Side-chain variants of a nanobody against the EphB3 ligand-binding domain

The target is the ligand-binding domain of ephrin type-B receptor 3, a receptor tyrosine kinase, from Xenopus laevis. Its site is a stretch of beta strands flanked by loops. All structures and effects described here are predictions, and none rests on a binding measurement.

Target sequence: EETLMDTKWTTSELAWVAYPDSGWEEVSGYDEASNPIRTYQVCNVRDSNQNNWLRTQFIPRQDVQRVYVELKFTVRDCNSLPNLRGSCKETFNFFYYESDSDSASADSPFWMENPYIKVDTIAPDESFSRRDSGRVNTKIRSFGPISRAGFYLAFQDLGACVSLISVRVFFKKCPRTTA

Starting nanobody sequence: EVQLLESGGGEVQPGGSLRLSCAASGFTLSTYTMSWYRQAPGKQREWVSTILTDGKTFYAESVKGRFTISRDNAKNTLYLQMSSLRAEDTAVYYCAAEKAPADGIIIFSPLLMIYWGQGTLVTVKP

Structure prediction before any mutation:
């Protein structure tokens, strides 16, 4: 495995792009080993019509064709949240967008599936979410083949209470074994 | 009926000291992660200090060395001892609670807090 990007590499601001500004918010914290970390959070569970997007910096492809992304996150159990009025969700969506340059802005591309390509809906493990609200989940997803100069990752919240603790982007160079 | 009730705020000269209290009712304070936040006029609510269920404490850099968070489990009360107060410490101070994290991850976000107090004003005179 070789890592293209890892949010744990820096203790300074990640400075990702959020839309709208009232959605995802960068927040400091400490991991289980007491190392400082930078996270993104959203928890607009009392409001309706949530569509909160978050986009990483541009990540150069470095000639790989398949990308793996490790997500560490928490999602609050809706039953653990007081005074809910609207639809509370327990998942968020994961997308990517390929580009030939670092040209994305707050207004382009449009914050929606197509041009963003959905990788998956990300959910906590059922046993963890039912027993221990706020437990850290780890999920790995991949996408490809990709061919442009680089890509962005994006995350969409539709009304959950999510802490995105870390994102690690990597690729695999191991030769396949032939039987 | 969960309540958090702050007290101990007031006016103080620069360099002075105050002790804030937060009396909890309706839950056992020692089973929650407890925090102090503050909000100056026109500013966003800012994290100040946190004490975990195991007693480990954390402080914002701006208050480290000057503020001490503690609790008295018998009185179900959280404290913030403030010393060497400065004009920039002027704010409404809130205590807040969230469920203890299962994995030891701590995130300093008001969005994660389940219960909030009504606040107590601290004014440091110029």
């Amino acid at each position: 495995e070789e890592t293209l990007m890892d949010t744990k590499w820096t203790t300074s601001e990640l400075a990702w792009v959020a839309y709208p500004d009232s959605g995802w918010e960068e927040v400091s914290g400490y991991d289980e080993a007491s190392n400082p970390i930078r996270t993104y959070q959203v928890c607009n569970v009392r409001d309706s019509n949530q569509n909160n997007w978050l986009r990483t910096q541009f990540i150069p492809r470095q000639d790989v064709q398949r990308v793996y992304v490790e997500l560490k996150f928490t999602v609050r159990d809706c039953n653990s949240l007081p005074n809910l009025r609207g639809s509370c969700k327990e998942t968020f969506n994961f997308f990517y967008y390929e580009s030939d340059s670092d040209s994305a802005s707050a207004d382009s591309p449009f914050w929606m599936e197509n041009p963003y390509i959905k990788v998956d809906t990300i959910a906590p493990d059922e046993s963890f979410s039912r027993r221990d609200s706020g437990r850290v989940n780890t999920k790995i997803r991949s996408f490809g083949p990709i061919s442009r100069a680089g890509f962005y990752l994006a995350f969409q919240d539709l009304g959950a209470c999510v802490s995105l603790i870390s994102v690690r982007v990597f690729f695999k160079k191991c030769p396949r074994t032939t039987a | 009926e969960v309540q958090l009730l702050e007290s101990g705020g007031g006016e103080v000269q620069p360099g002075g000291s105050l002790r804030l209290s937060c009396a909890a009712s309706g839950f056992t304070l020692s089973t929650y992660t407890m925090s102090w936040y503050r909000q100056a006029p026109g500013k966003q609510r800012e994290w100040v200090s946190t004490i975990l269920t195991d007693g480990k404490t954390f402080y914002a850099e701006s208050v480290k060395g000057r503020f001490t968070i503690s609790r008295d489990n018998a009185k179900n009360t959280l404290y913030l001892q403030m010393s060497s107060l400065r004009a920039e410490d002027t704010a409404v101070y809130y205590c807040a609670a969230e469920k203890a994290p299962a994995d030891g991850i701590i995130i300093f976000s008001p969005l994660l807090m389940i219960y909030w107090g009504q606040g107590t004003l601290v004014t440091v005179k110029p």

Numbering is sequential along each chain and follows no antibody scheme. In the starting model, the binder's third hypervariable loop, CDR3, pairs with a target strand through backbone hydrogen bonds from Ile106 to target Tyr30 and from Phe108 to target Ser28. Nearby, the target presents nonpolar Val136 and Ile165, acidic Glu25, Asp31 and Glu32, and basic Arg76. Every swap is in the binder, and each candidate is made from and compared with the running best.

The first candidate, Leu112Gln, probably weakens predicted binding and is set aside. The leucine only grazes target Gln41 and Arg76, and the variant cannot be placed reliably, so the contacts offer little explanation.

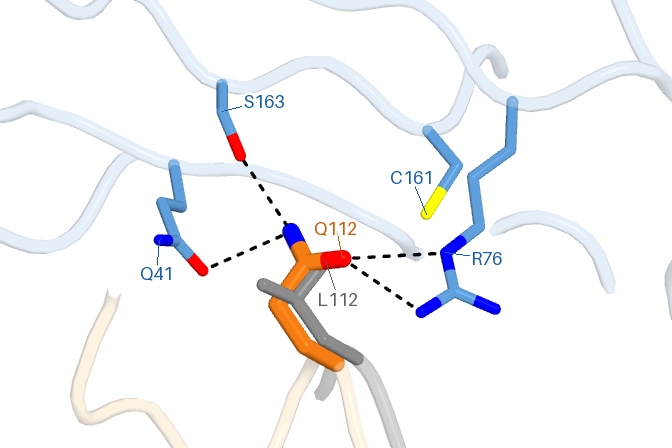
Leu112Gln is shown with target Gln41, Arg76, Cys161 and Ser163, the old side chain in gray, the new in orange and target residues in blue. Throughout, dashed lines are the polar contacts of just the one model drawn; the discussion ignores those that don't recur across predictions.

Phe108Ile is predicted to strengthen binding and becomes the running best. Both residues make the backbone hydrogen bond to target Ser28 and lie against Ser28, Gly29 and Tyr30. The unchanged contacts do not explain the gain, although a beta-branched isoleucine may better suit an extended strand.

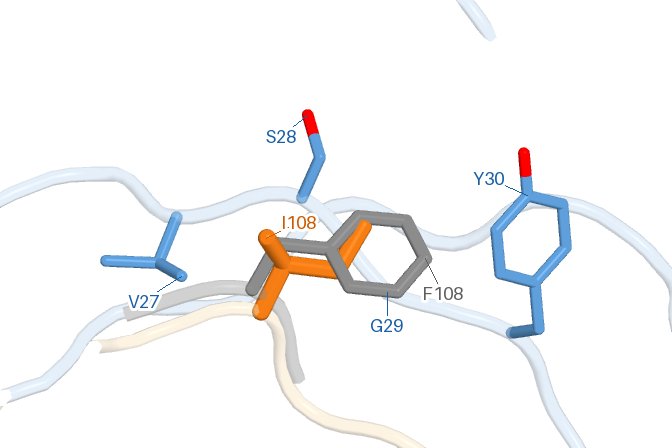
Phe108Ile is shown beside target Val27, Ser28, Gly29 and Tyr30.

With Leu111Lys, predicted binding strengthens, and the swap is carried forward. Lysine keeps the leucine's contact with target Cys43 and adds a salt bridge to target Glu25. Its hydrocarbon stem seems to preserve the packing while its charged tip reaches an acidic partner.

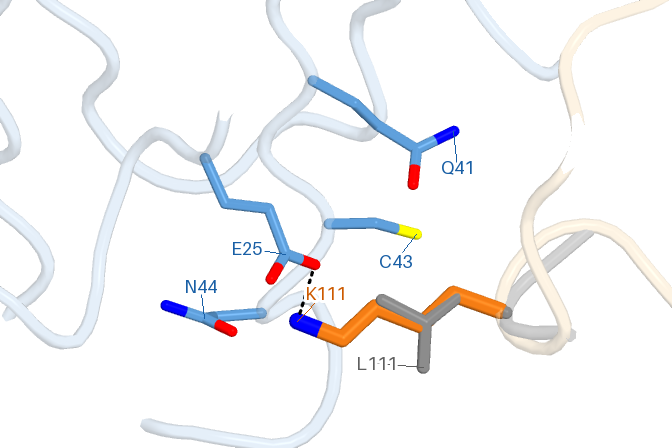
Leu111Lys is shown with target Glu25, Gln41, Cys43 and Asn44.

Phe58Leu + Ile105Tyr leaves predicted binding about the same and is not kept. In CDR2, Leu58 retains the phenylalanine's contact with target Tyr30 but not Ser34. Tyr105 keeps the isoleucine's contacts with target Asp31, Glu32 and Val136, adds Ile37 and Ile165, and hydrogen-bonds to Lys8 and Glu32. Losses elsewhere, including the salt bridge from binder Lys111, may offset these additions.

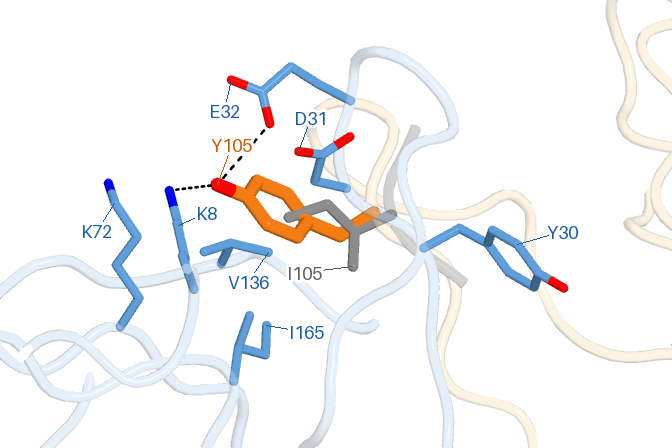
Ile105Tyr is shown among target residues including Lys8, Asp31, Glu32, Val136 and Ile165.

Ile107Tyr + Leu112Glu is predicted to weaken binding greatly and is dropped. Beforehand, Ile107 rests on target Ser163 and Ile165, and Leu112 on target Gln41 and Arg76; afterward, no dependable arrangement emerges. Crowding by the ring or a poorly accommodated charge could be responsible, but the two are not separated.

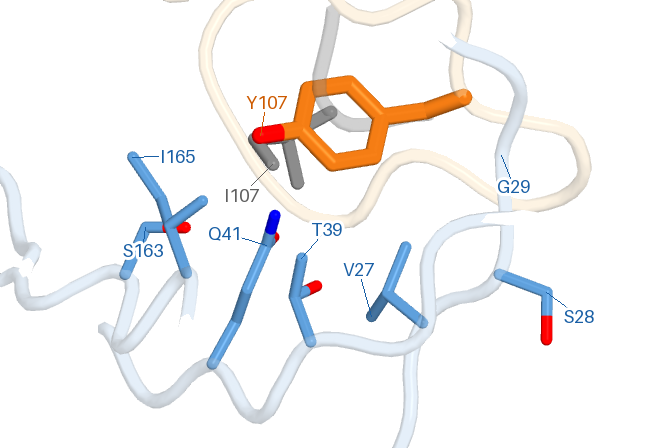
Ile107Tyr is shown with target residues including Val27, Thr39, Ser163 and Ile165.

Ile105Leu has no appreciable effect on predicted binding, so isoleucine stays. Leucine holds the contact with target Asp31 and exchanges Glu32 and Val136 for Ile165, apparently an even trade between nonpolar residues of equal size.

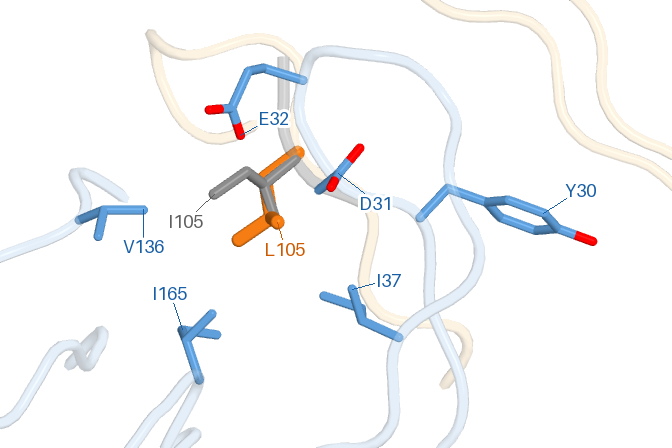
Ile105Leu is shown near target Asp31, Glu32, Val136 and Ile165.

Pro101Leu + Ile105Met is predicted to strengthen binding, and both swaps enter the running best. Where proline only brushes target Gly134, leucine settles against Thr74 and Gly134. Methionine gives up target Glu32 but keeps Asp31 and Val136 and reaches Ile37 and Ile165. Binder Lys56 also gains a hydrogen bond to the backbone of target Glu32. Broader nonpolar packing is a plausible cause, though this comparison credits neither swap alone.

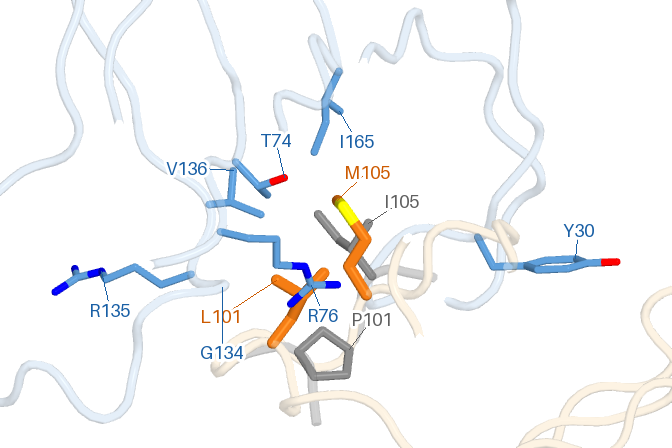
Pro101Leu and Ile105Met are shown with target residues including Thr74, Gly134, Val136 and Ile165.

After Leu101Ile, predicted binding is essentially unchanged, and leucine remains. Isoleucine loses the packing against target Thr74 and Gly134, merely skimming Arg76 and Gly134, which suggests that this packing is not essential.

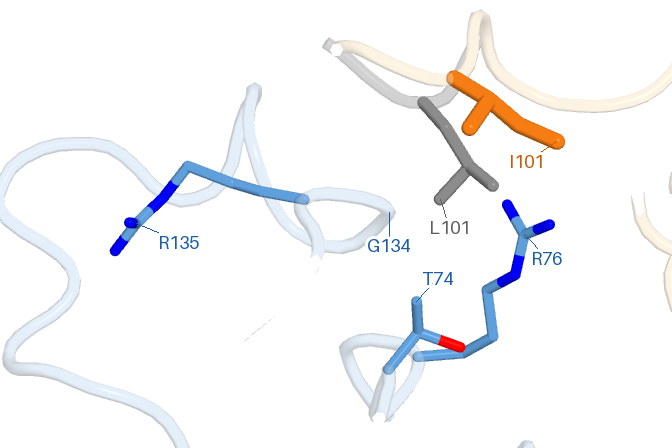
Leu101Ile is shown with target Thr74, Arg76, Gly134 and Arg135.

Lys99Tyr makes little difference to predicted binding and is not adopted. A backbone hydrogen bond to target Arg76 disappears, while tyrosine keeps the contact with Ser80 and adds Arg131 and Asp132. These target loops appear to accept alternative contacts without rewarding them.

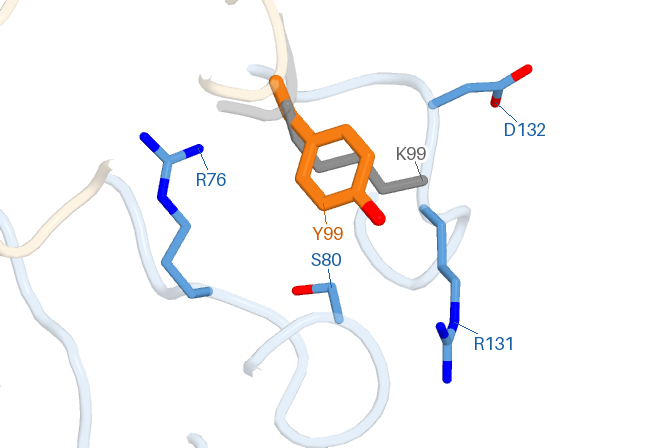
Lys99Tyr is shown with target Arg76, Ser80, Arg131 and Asp132.

For Lys56Arg + Lys99Ile, predicted binding stays level and the running best stands. Arginine preserves the hydrogen bond to the backbone of target Glu32 and adds one to Ser34. Ile99 touches target Ser133 in place of Arg76 and Ser80, and binder Asp103 comes near the like-charged target Glu32. The changes may cancel, or each may matter little.

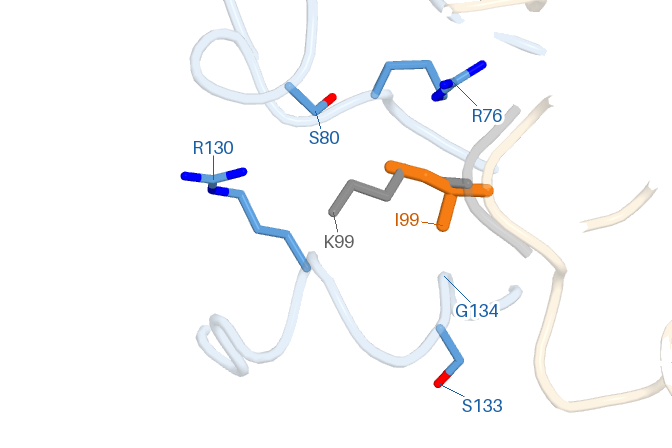
Lys99Ile is shown with target Arg76, Ser80, Arg130, Ser133 and Gly134.

Asp103Ser is predicted to be roughly neutral for binding and is not retained. Aspartate lies against target Val136, whereas serine has only a glancing contact with Glu32. The acidic group therefore seems dispensable in this setting.

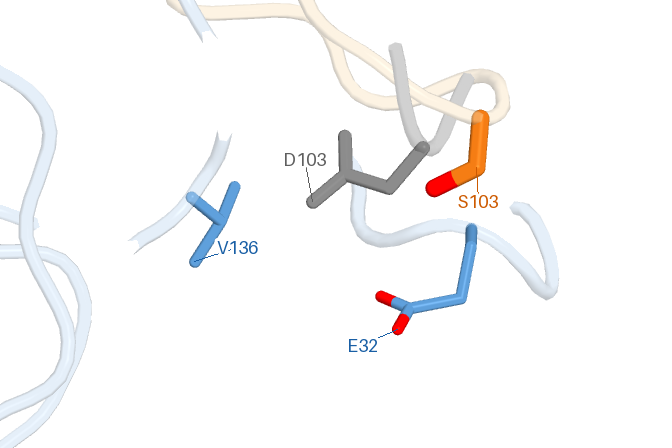
Asp103Ser is shown with target Glu32 and Val136.

Asp103Ser + Met105Ile yields about the same predicted binding, leaving the running best in place. Ser103 makes only faint contacts, and Ile105 regains target Glu32 while losing Ile37 and Ile165. Since Asp103Ser alone is neutral, methionine's longer reach appears to be no strict requirement.

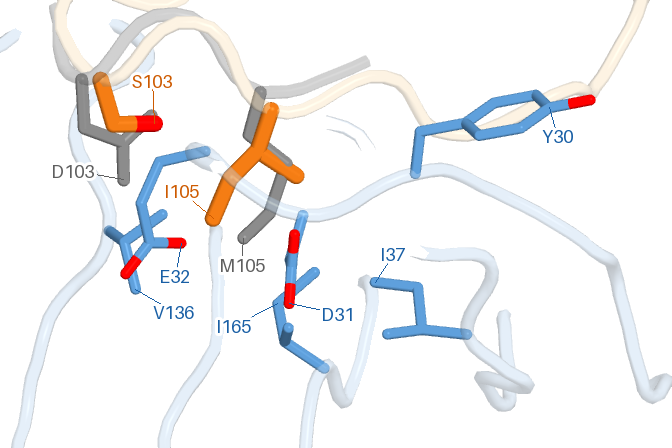
Asp103Ser and Met105Ile are shown near target Asp31, Glu32, Ile37, Val136 and Ile165.

Asp103Ser + Ile114Asp is predicted to weaken binding and is discarded. Position 103 moves from target Val136 to Glu32, and position 114 trades packing against target Pro82 for a salt bridge to Arg76. Binder Glu98 gains a salt bridge to target Arg135, but binder Lys99 and Leu101 lose packing. The neutrality of Asp103Ser alone points to Asp114 or the combination; the new charge pairs may not repay the lost packing and the cost of stripping water from a carboxylate.

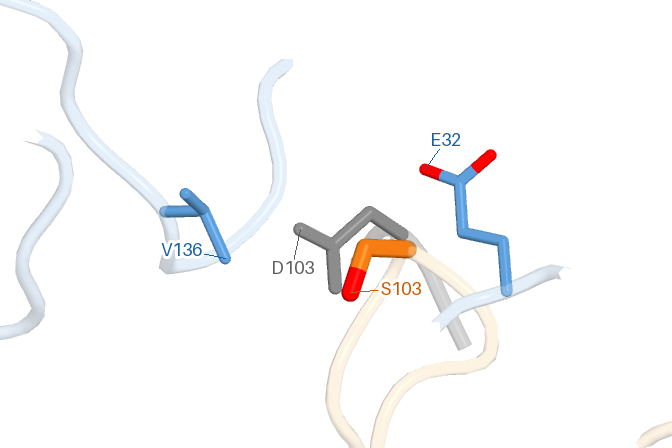
Asp103Ser, one swap of this pair, is shown beside target Glu32 and Val136.

Ile106Pro sharply weakens predicted binding and is rejected. Isoleucine both lies against target Tyr30 and shares a backbone hydrogen bond with it. With proline, the binder shifts, position 106 just grazes target Gln41, and binder Phe58 leaves target Tyr30 and Ser34 for Asp31. Proline lacks an amide hydrogen and restricts the backbone, so it probably breaks the strand pairing.

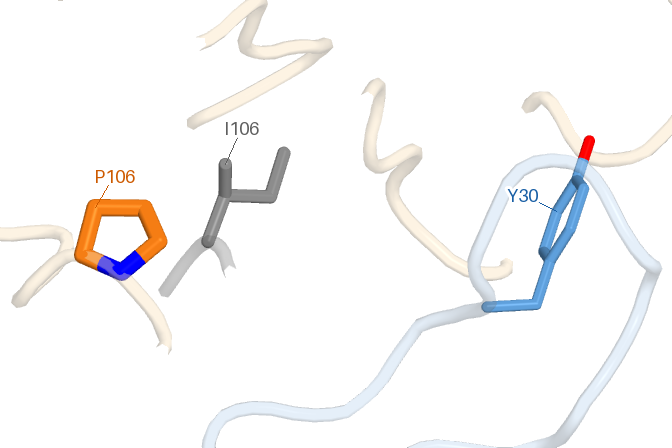
Ile106Pro is shown with target Tyr30.

Ile108Tyr brings a large loss in predicted binding, and isoleucine is kept. Its pairing and packing along target Ser28 to Tyr30 give way to a complex that cannot be modelled with confidence. As phenylalanine also trails isoleucine, a ring may suit this spot less well, with the added hydroxyl harder still to accommodate.

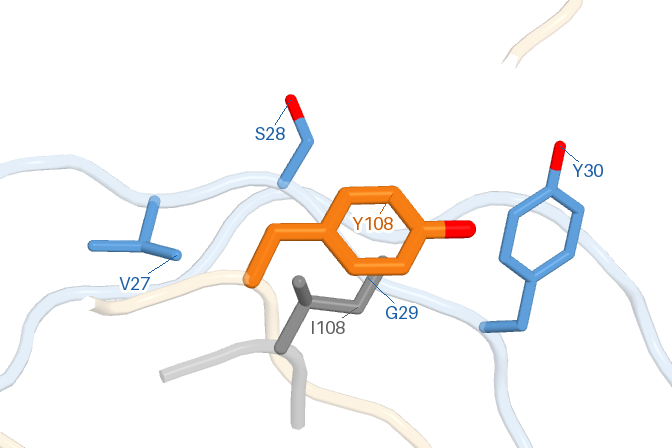
Ile108Tyr is shown beside target Val27, Ser28, Gly29 and Tyr30.

Leu101Pro + Ile108Ser is predicted to weaken binding greatly and is not carried forward. Leu101 had touched target Thr74 and Gly134, and Ile108 the target strand, but the variant has no reliable placement. Earlier designs tolerate Pro101, so suspicion falls on the small, polar Ser108, although its effect is not isolated.

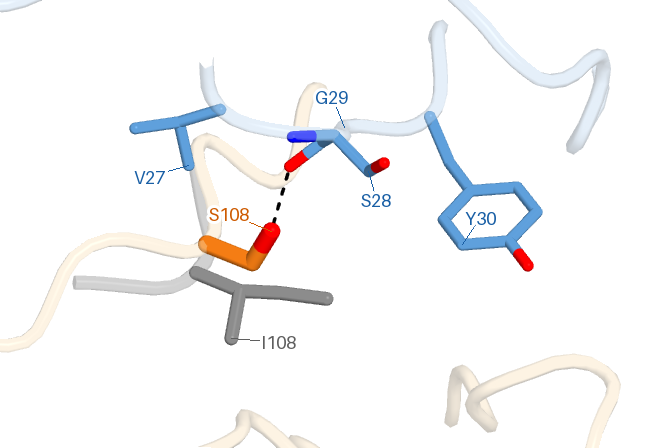
Ile108Ser is shown beside target Val27, Ser28, Gly29 and Tyr30.

With Phe58His, predicted binding holds steady and phenylalanine stays. Both rings contact target Tyr30 and Ser34, suggesting that a smaller, more polar ring can serve equally here.

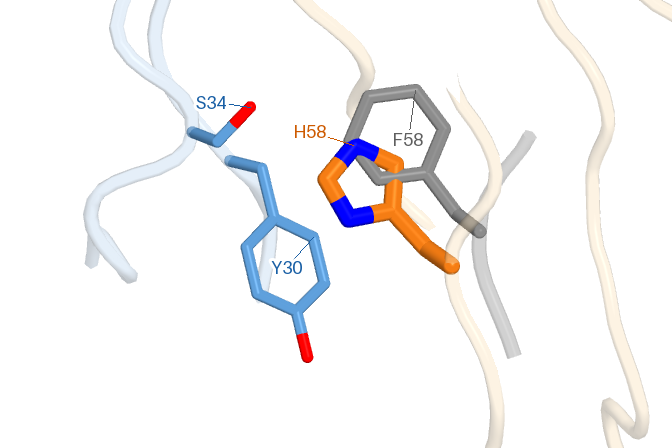
Phe58His is shown with target Tyr30 and Ser34.

Ile114Val scarcely alters predicted binding and is not taken up. Valine, like isoleucine, rests against target Pro82, so a shorter nonpolar side chain seems sufficient.

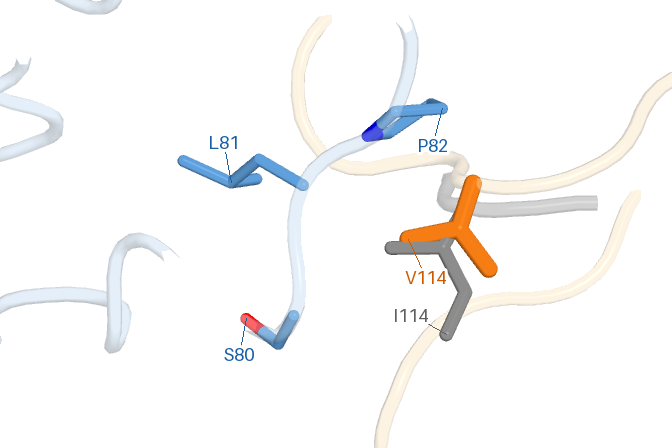
Ile114Val is shown with target Ser80, Leu81 and Pro82.

Leu112Gln, now made on the current running best, is predicted to weaken binding, and leucine is retained. Leucine lies against target Arg76; glutamine contacts Gln41, Arg76 and Cys161 and hydrogen-bonds to Arg76 and Ser163. However, binder Leu101 loses target Thr74 and Gly134, and binder Ile107 loses target Ile165. The new hydrogen bonds may not compensate for burying an amide and disturbing nearby packing.

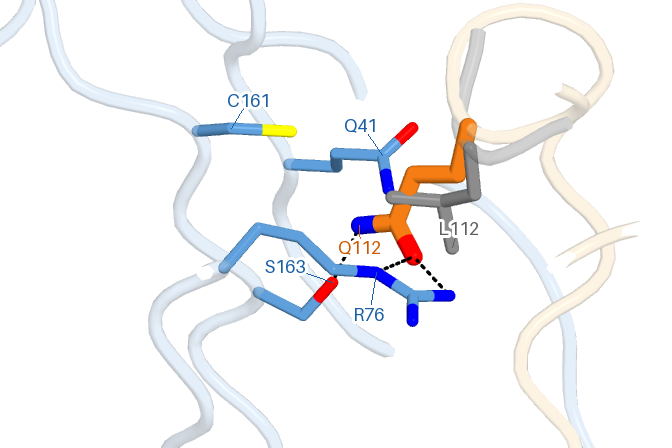
Leu112Gln is shown with target Gln41, Arg76, Cys161 and Ser163.

The best design overall carries Pro101Leu + Ile105Met + Phe108Ile + Leu111Lys. It is predicted to bind far more strongly than the start, with moderate confidence in the modelled interface.

Final sequence: EVQLLESGGGEVQPGGSLRLSCAASGFTLSTYTMSWYRQAPGKQREWVSTILTDGKTFYAESVKGRFTISRDNAKNTLYLQMSSLRAEDTAVYYCAAEKALADGMIIISPKLMIYWGQGTLVTVKP

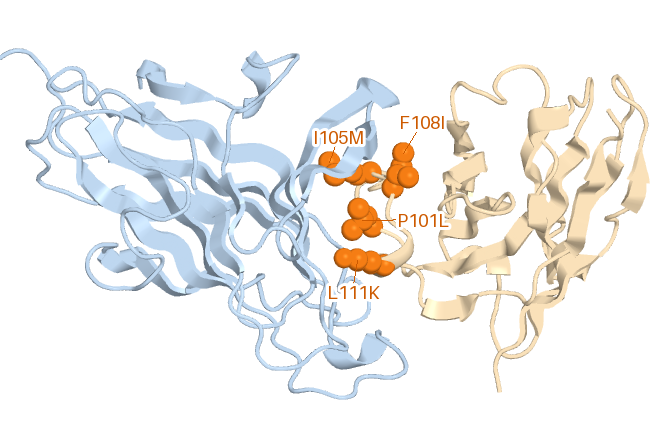
The final complex is shown with the target in pale blue, the binder in pale orange and side chains that differ from the start as orange spheres.

For this target, the predictions favor a CDR3 whose positions 106 and 108 pair with the backbone of target Tyr30 and Ser28, with isoleucine at 106 through 108. They also favor lysine at binder position 111, facing target Glu25, and aliphatic residues at 112 and 114, against target Arg76 and Pro82. Binder Leu101 and Met105 are favored as a pair, though isoleucine is tolerated at either position, and binder positions 56, 58, 99 and 103 accept the alternatives tried without evident gain.

The predictions disfavor proline at binder position 106, aromatic residues at 108 and glutamine at 112. Tyr107, Ser108, Glu112 and Asp114 are also suspect in the binder, although each appears only in a paired swap. Overall, they favor adding polar contacts only where the strand pairing and the nonpolar packing around it stay intact.